# Side-chain chemistry at an antibody interface with a Ralstonia prophage protein

The site on this Ralstonia prophage protein poses a problem of mixed chemistry. It is largely helical, and its methionines, isoleucines and aromatic residues lie among many acidic side chains. A binder has to cover the nonpolar surface without stripping water from carboxylates that it cannot then hydrogen-bond.

Target sequence: MRLVTMEQWDAFSALMEEIHEAMGKMIPIVQGLAVLAANVDPMDPAQESIPINALRAGAEVKKQAEELMERFEVMARICTGEKRKPGESLMEFIERFGAMDEGEIHGAMARNGVRLVGRRK

The binder is an antibody Fv, whose heavy (HC) and light (LC) chains are each numbered sequentially, not by an antibody convention.

Starting design: VH: EVQLLESGGGLVQPGGSLRLSCAASGFTFNDYEISWVRQAPGKGLEWVSAITPRTGATYYADSVKGRFTISRDNSKNTLYLQMNSLRAEDTAVYYCVKAYQIFLFPSASVFDSWGRGTTVTVSS VL: QSVLTQPPSVSEAPGQRVTIACSGSSSIIGGSSVSWYQQLPGKAPTLLIYYNDKRPSGVSDRFSGSKSGTSASLAISGLQSEDEADYYCAAWDLSLSVSVFGGGTKVTVL

The predicted pose of the binder on its target:
């Protein structure tokens, strides 16, 4: 039986909110960069680097979101004992948590030998 | 039993202000996103605003952005909506709504439990 | 931009099946799960379907949901008089960071 503190649980819960916020910001940024790259005048030498610079900026935004999602996988294992299933992508793993109600999450914790301590009510 | 009880509605002139409250019980308030959804007379549902439980991130419909402020007091299990610069089109029943799950992705807008609503009328 | 489109009304005889479409852009339906709400006359809405096709405890299996591409669908089989209500789809628009309801569909039992 592994015990999880309320502080660990709150940090884990906040991480999902951070991922949600990051995904909401990421999509418009990537779309805007794609539009910028698509509207390059190929006859203007000053614009020759715009497509590669747009791709790099998009990749950096995506990398930041992926780092949050990887932290979620670590915290989910610590706080609930849940691991990715064979063939499950990281995004599918995160979405699985969003599909569970509170009872389903606590049921998974119990099956994995994890118990939250210090929770009121 | 989850209960959400809205209050603070009333009649107000255009340009005026109101503050709505929603008293919550029967669930761990601190774990859930809470939202405001409104319905104008004879019209459909319109999402207004939401606030997340841990980071306190706020989200607003374009129709209310800059005029409405959502907040929560986790110590009092209470959600608030401060409504400024009210317009006739803000006339509606305002519902307080609890999210279904405590992990908010990508389904942050699953509205599990609804209050009975409080009526706001903006009229000259 | 109300970007979830529903038919304004549908009707069918008792015992029959009705289907309500909910259409949106790829940033809404394609990128998010869909929920459905039933609003009986004079009542607050109640959750009917979440995560495209899941039913909360206590919701009849006569109600089913599905999603494909940029469209979602609610089906009511074995239509009964107590199913006369307004039905709304909802989803989160990830790109705008807002929740959106469809315009609603009135179901009439003939």
């Amino acid at each position: 039986m592994r015990l999880v503190t309320m502080e660990q649980w709150d940090a884990f819960s906040a991480l999902m909110e951070e991922i949600h916020e990051a995904m909401g910001k990421m999509i418009p940024i990537v779309q805007g960069l794609a539009v910028l790259a698509a509207n390059v005048d190929p006859m203007d030498p000053a614009q020759e680097s715009i497509p590669i610079n747009a791709l790099r900026a998009g990749a950096e935004v995506k990398k930041q979101a992926e780092e949050l999602m990887e932290r979620f996988e670590v915290m989910a294992r610590i706080c609930t004992g849940e691991k990715r299933k064979p063939g499950e992508s990281l995004m599918e793993f995160i979405e699985r948590f969003g599909a569970m109600d509170e009872g389903e999450i606590h049921g998974a914790m119990a099956r994995n030998g994890v118990r939250l301590v210090g929770r009121r009510k | 039993e989850v209960q959400l009880l809205e209050s603070g509605g009333g009649l107000v002139q255009p340009g005026g202000s109101l503050r709505l409250s929603c008293a919550a019980s029967g669930f761990t308030f601190n774990d859930y996103e809470i939202s405001w959804v409104r319905q104008a007379p004879g019209k459909g549902l319109e999402w207004v605003s939401a606030i997340t439980p841990r980071t306190g991130a706020t989200y607003y419909a374009d129709s209310v952005k800059g005029r409405f402020t959502i907040s929560r007091d986790n110590s009092k299990n209470t959600l608030y909506l401060q409504m400024n610069s009210l317009r006739a089109e803000d006339t509606a029943v305002y519902y307080c709504v609890k999210a279904y799950q405590i992990f908010l992705f990508p389904s942050a807008s699953v509205f599990d439990s609804w209050g009975r609503g409080t009526t706001v009328t903006v009229s000259s | 931009q109300s970007v979830l489109t529903q038919p304004p009304s549908v009707s069918e005889a008792p015992g029959q099946r009705v289907t309500i479409a909910c259409s949106g852009s790829s940033s809404i339906i394609g990128g998010s799960s869909v929920s459905w709400y039933q609003q009986l006359p004079g009542k607050a809405p109640t959750l009917l379907i979440y995560y495209n096709d899941k039913r909360p405890s206590g919701v009849s299996d006569r109600f089913s949901g599905s999603k494909s591409g940029t469209s979602a669908s609610l089906a009511i089989s074995g239509l009964q008089s107590e199913d006369e209500a307004d039905y709304y789809c909802a989803a989160w628009d990830l790109s705008l960071s807002v929740s959106v309801f469809g315009g609603g569909t009135k179901v009439t039992v003939l």

All structures and binding outcomes here are a model's predictions, not measurements. Each mutant is made from, and compared with, the best design so far, called the parent.

## 1. LC Gly31Leu

Given LC Gly31Leu, the binder is predicted to bind the target better. The glycine, in CDR-L1, has no stable contact, whereas leucine just reaches target Ile27. A little extra nonpolar cover may account for the gain, though the contact is faint. This mutant becomes the parent.

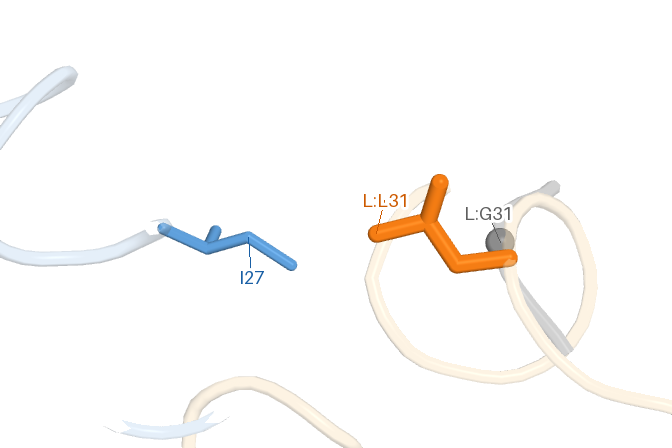
LC Gly31Leu beside target Ile27, with the old side chain gray, the new one orange and target residues blue. In every panel, a dashed line is a polar contact in that particular model; the text counts only contacts that most of the models share.

## 2. HC Phe105Ile

Against the parent, HC Phe105Ile loses on predicted binding. From CDR-H3, phenylalanine lies against target Met16, Ile19, His20, Met23, Met91, Ile94 and Glu95. Isoleucine keeps Met16 and Glu95, adds Gly98 and hydrogen-bonds to His20 through the backbone, but gives up the rest. The shorter, branched side chain apparently cannot fill this hydrophobic pocket, and Phe105 stays.

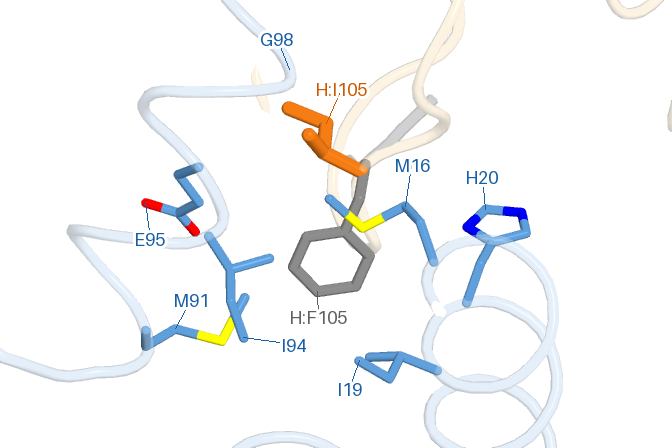
HC Phe105Ile among target Met16, Ile19, His20, Met91, Ile94, Glu95 and Gly98.

## 3. HC Ser107Phe

The affinity of the HC Ser107Phe mutant is predicted to be lower than the parent's. This CDR-H3 serine has no lasting contact. The new ring reaches target Met23 and Met91, but HC Phe105 loses target Met16 and Ile19, and HC Tyr100 loses its hydrogen bond to target Asp101. The rings may compete for the same pocket. Serine is kept.

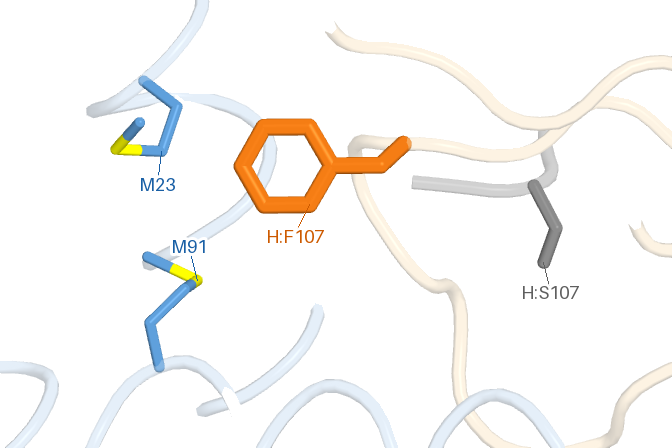
HC Ser107Phe with target Met23 and Met91, the old binder superimposed on the new pose.

## 4. HC Ala108Gln

HC Ala108Gln is predicted to render the binder far less potent at binding the target. Alanine, also in CDR-H3, grazes target His20, while glutamine finds no stable partner. So small a contact hardly explains so large a loss; perhaps the longer side chain disturbs the loop. The swap is dropped.

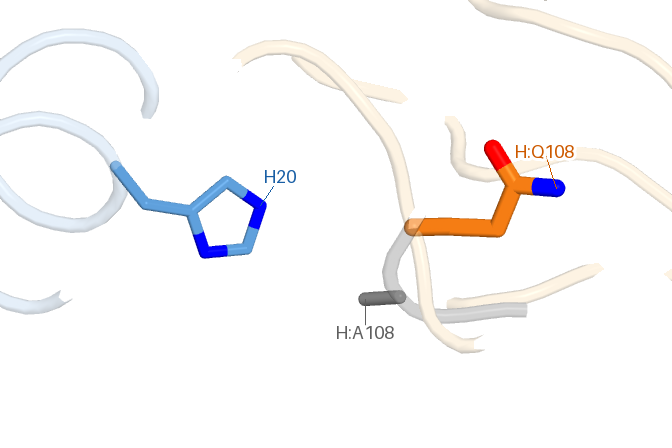
HC Ala108Gln near target His20.

## 5. LC Tyr51Phe and LC Ser95Phe

With both LC Tyr51Phe and LC Ser95Phe, the binder is expected to bind far worse. In the parent, the CDR-L2 tyrosine rests against target Ala99 and the CDR-L3 serine against target Ile27. The mutant cannot be placed reliably on the target, so its contacts are unknown. The missing hydroxyl at 51, the added bulk at 95, or both could be responsible. Neither swap is kept.

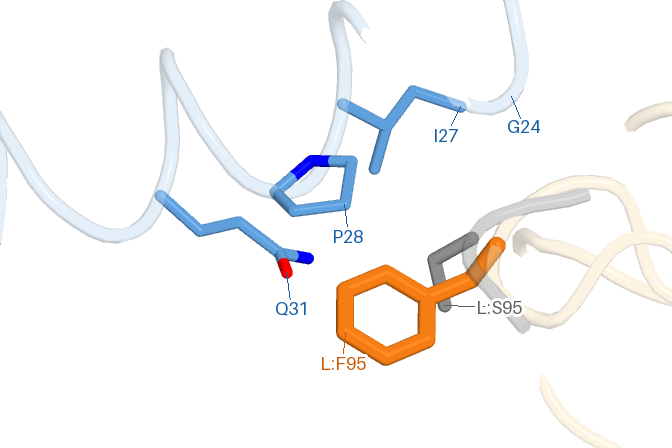
LC Ser95Phe with target Gly24, Ile27, Pro28 and Gln31.

## 6. HC Arg54Lys

Against the parent, HC Arg54Lys wins on modelled binding. Either side chain extends from CDR-H2 along target Ser13, Ala14 and Glu17 and forms a salt bridge with Asp10, while the backbone hydrogen bond to Glu17 persists. A cation suits this acidic stretch, but the contacts do not explain the preference for lysine. Lys54 is carried forward.

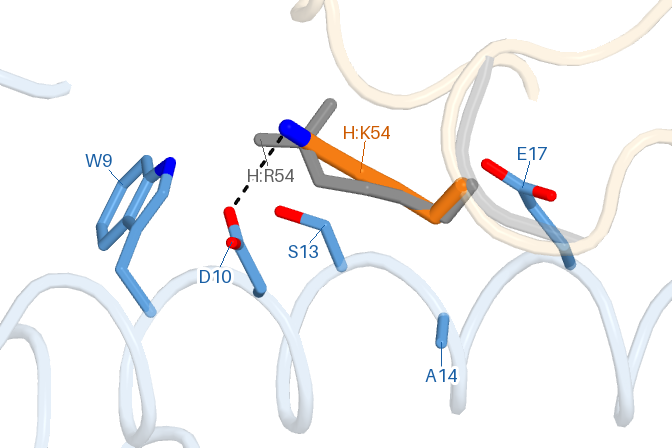
HC Arg54Lys with target Trp9, Asp10, Ser13, Ala14 and Glu17.

## 7. HC Tyr32Lys

The HC Tyr32Lys mutant has a lower computed affinity than the parent. The CDR-H1 tyrosine hydrogen-bonds to target Glu102, which lysine only brushes, and HC Ala57 also loses contact with target Glu21. Opposite charge seems a poor substitute for a hydroxyl held in position by a rigid ring. Tyrosine remains.

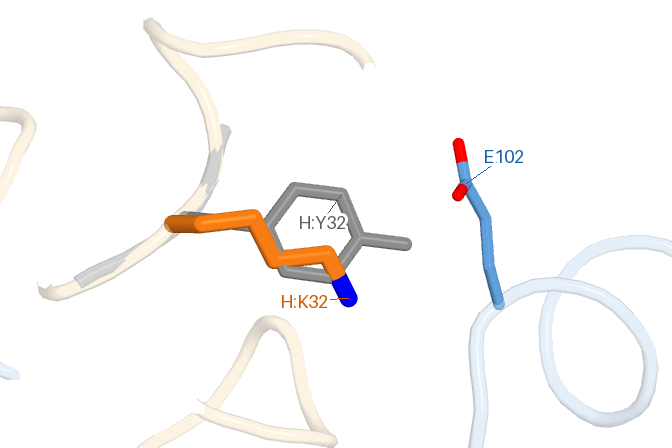
HC Tyr32Lys beside target Glu102.

## 8. HC Pro106Glu

HC Pro106Glu is predicted to render the binder far less potent at binding. Proline makes only glancing contact with target Glu95, and the mutant yields no trustworthy bound structure. The swap plausibly loosens CDR-H3 next to HC Phe105, brings a carboxylate toward Glu95, or does both. It is discarded.

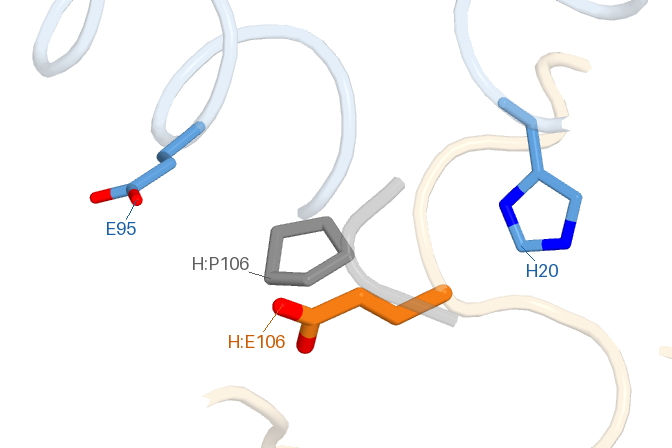
HC Pro106Glu with target His20 and Glu95.

## 9. HC Phe105Arg

Given HC Phe105Arg, the binder is predicted to bind worse. Arginine forms a salt bridge with target Glu95 and lies against Gly98, but abandons the pocket of Met16, Ile19, His20, Met23, Met91 and Ile94. As with isoleucine, HC Leu104 picks up target His20 and HC Ser107 hydrogen-bonds to Glu95. These gains apparently cannot replace a buried aromatic ring, so Phe105 stays.

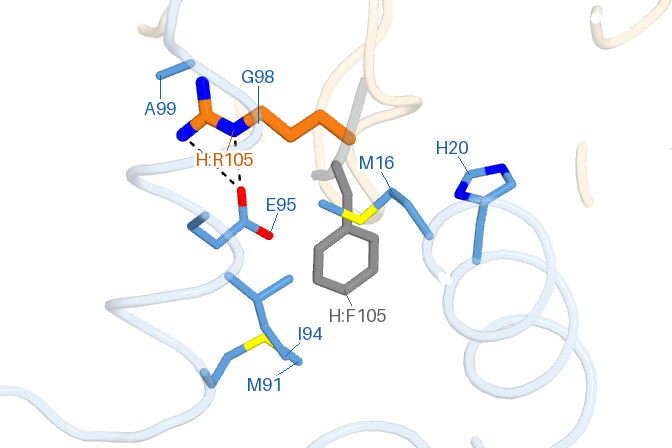
HC Phe105Arg among target Met16, His20, Met91, Ile94, Glu95, Gly98 and Ala99.

## 10. HC Asn30Asp and LC Leu94Trp

Against the parent, HC Asn30Asp together with LC Leu94Trp is expected to win on binding. In CDR-H1, asparagine has no stable contact, and aspartate just reaches the oppositely charged target Arg120. In CDR-L3, leucine meets only target Ile27, whereas the broad indole also covers His20, Met23 and Gly24. Either swap could help, and this mutant cannot separate them. Both enter the parent.

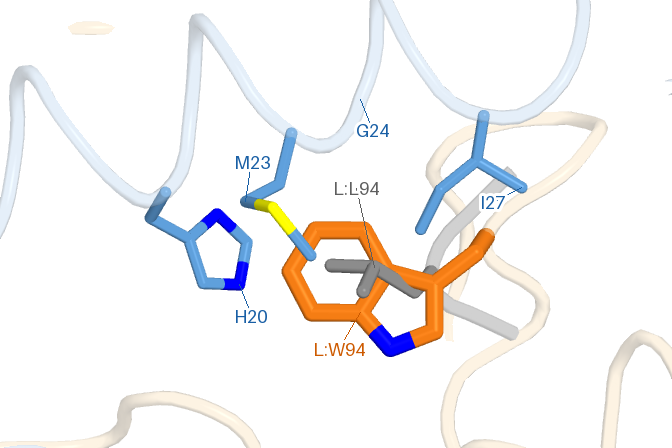
LC Leu94Trp against target His20, Met23, Gly24 and Ile27.

## 11. LC Leu96Ser

The predicted affinity of the LC Leu96Ser mutant is about the same as the parent's. Neither residue at this CDR-L3 position makes lasting contact with the target, which presumably explains why size and polarity matter so little. Leucine is retained.

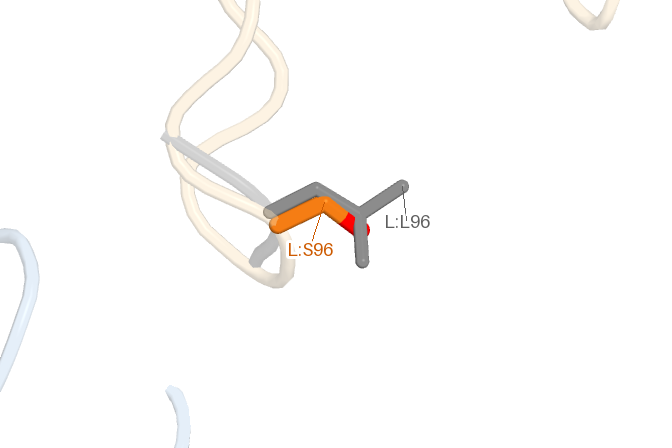
LC Leu96Ser, with no target residue near enough to draw.

## 12. HC Ser107Thr

HC Ser107Thr leaves the binder's modelled potency essentially unchanged. Serine skims target His20 and Gly98, threonine skims only His20, and HC Ile102 gains contact with target Ile105. The position seems to have room for a methyl group, though phenylalanine is unfavorable there. The parent keeps serine.

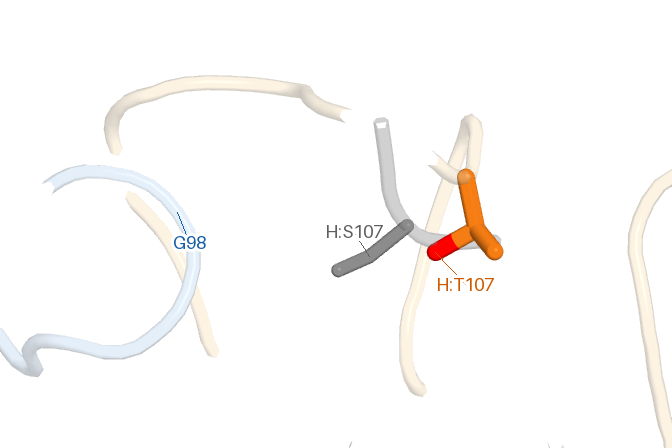
HC Ser107Thr near target Gly98.

## 13. HC Glu33His

With HC Glu33His, the binder is expected to bind much as before. Neither side chain engages the target from this CDR-H1 position. Elsewhere, HC Tyr59 gains contact with target His20 and a hydrogen bond to Glu21, and HC Ile102 meets target Ile105. Neither these additions nor the removal of a negative charge brings a clear benefit, and the parent stands.

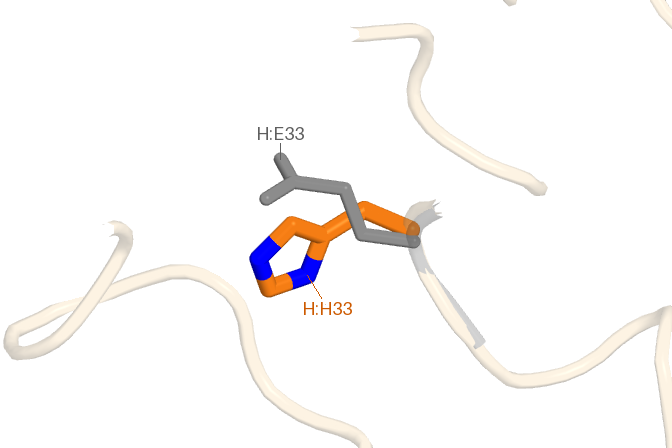
HC Glu33His, with no target residue within drawing range.

## 14. HC Thr28Glu

Against the parent, HC Thr28Glu roughly ties on computed binding. The CDR-H1 threonine grazes target Lys121, while glutamate lies against Arg119 without forming a salt bridge. The charges are complementary, but the target's basic tail is probably too exposed and mobile to reward the match. Threonine stays.

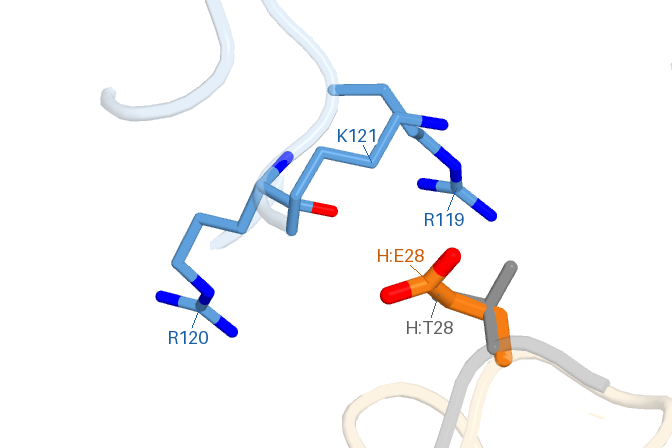
HC Thr28Glu with target Arg119, Arg120 and Lys121.

## 15. LC Trp94Ser

The LC Trp94Ser mutant's expected affinity is lower than the parent's. Serine loses target His20 and Met23 and only brushes Gly24 and Ile27, while LC Leu31 also loses its contact with Ile27. This suggests that the indole's broad cover matters, although it leaves the contribution of HC Asp30 unresolved. Tryptophan is kept.

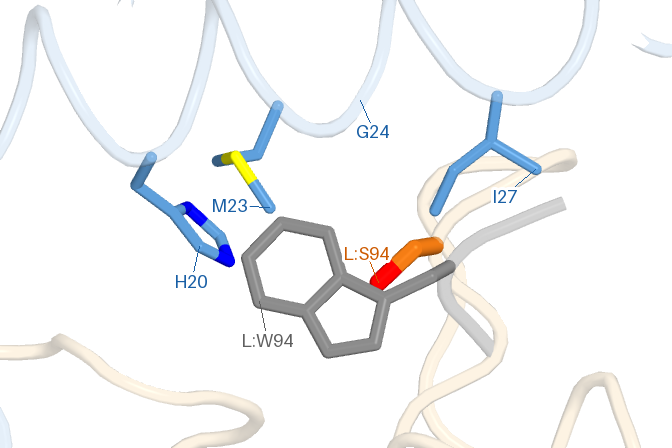
LC Trp94Ser with target His20, Met23, Gly24 and Ile27.

## 16. HC Tyr100Asn

HC Tyr100Asn is predicted to render the binder more potent at binding. The CDR-H3 tyrosine rests against target Asp101 and hydrogen-bonds to it, whereas asparagine scarcely reaches it. Meanwhile LC Lys54 gains a salt bridge with target Glu104. The smaller residue may let the light chain settle closer, repaying the lost bond. The swap is adopted.

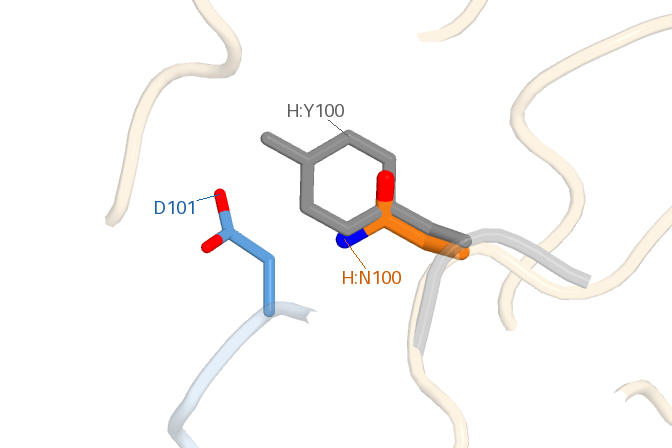
HC Tyr100Asn beside target Asp101.

## What the target asks of a binder

The best design combines HC Asn30Asp, Arg54Lys and Tyr100Asn with LC Gly31Leu and Leu94Trp. It is predicted to bind far better than the starting design, through a confidently modelled interface.

Final design: VH: EVQLLESGGGLVQPGGSLRLSCAASGFTFDDYEISWVRQAPGKGLEWVSAITPKTGATYYADSVKGRFTISRDNSKNTLYLQMNSLRAEDTAVYYCVKANQIFLFPSASVFDSWGRGTTVTVSS VL: QSVLTQPPSVSEAPGQRVTIACSGSSSIIGLSSVSWYQQLPGKAPTLLIYYNDKRPSGVSDRFSGSKSGTSASLAISGLQSEDEADYYCAAWDWSLSVSVFGGGTKVTVL

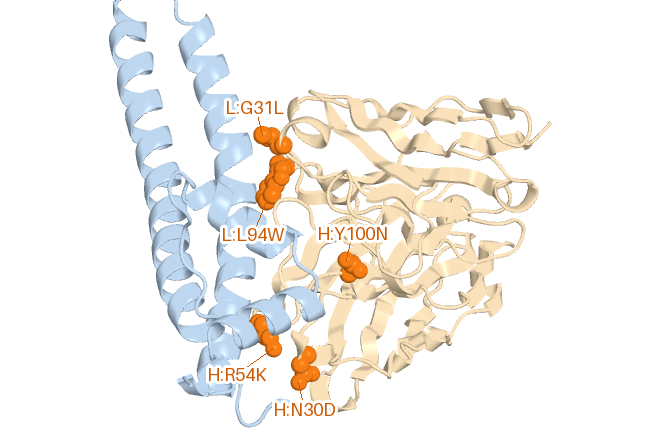
The final complex, with the target pale blue, the binder pale orange and side chains that differ from the start as orange spheres.

The predictions favor large aromatic side chains over the target's nonpolar patches. HC Phe105 occupies the pocket around target Met16, Met23, Met91 and Ile94, where neither isoleucine nor arginine substitutes. HC Phe103, never varied, sits against target Trp9, Phe12, Met16 and Phe97. LC Trp94 covers the helix face from target His20 to Ile27, with LC Leu31 adding nonpolar contact at Ile27.

Around this core, they favor well-placed polar groups: HC Lys54 at target Asp10, the HC Tyr32 hydroxyl at Glu102, and asparagine over tyrosine at HC 100, with LC Lys54 meeting target Glu104. HC Asp30 forms a salt bridge with target Arg120 in the final model, though its separate value is untested.

They disfavor replacing HC Pro106 with an acid, placing bulky residues at HC 107 or 108, and introducing phenylalanine at LC 51 and 95 together. The swaps tried at HC 28, HC 33 and LC 96 make little difference. Above all, the predictions argue against trading a close-fitting ring for a charge merely because the target is acidic.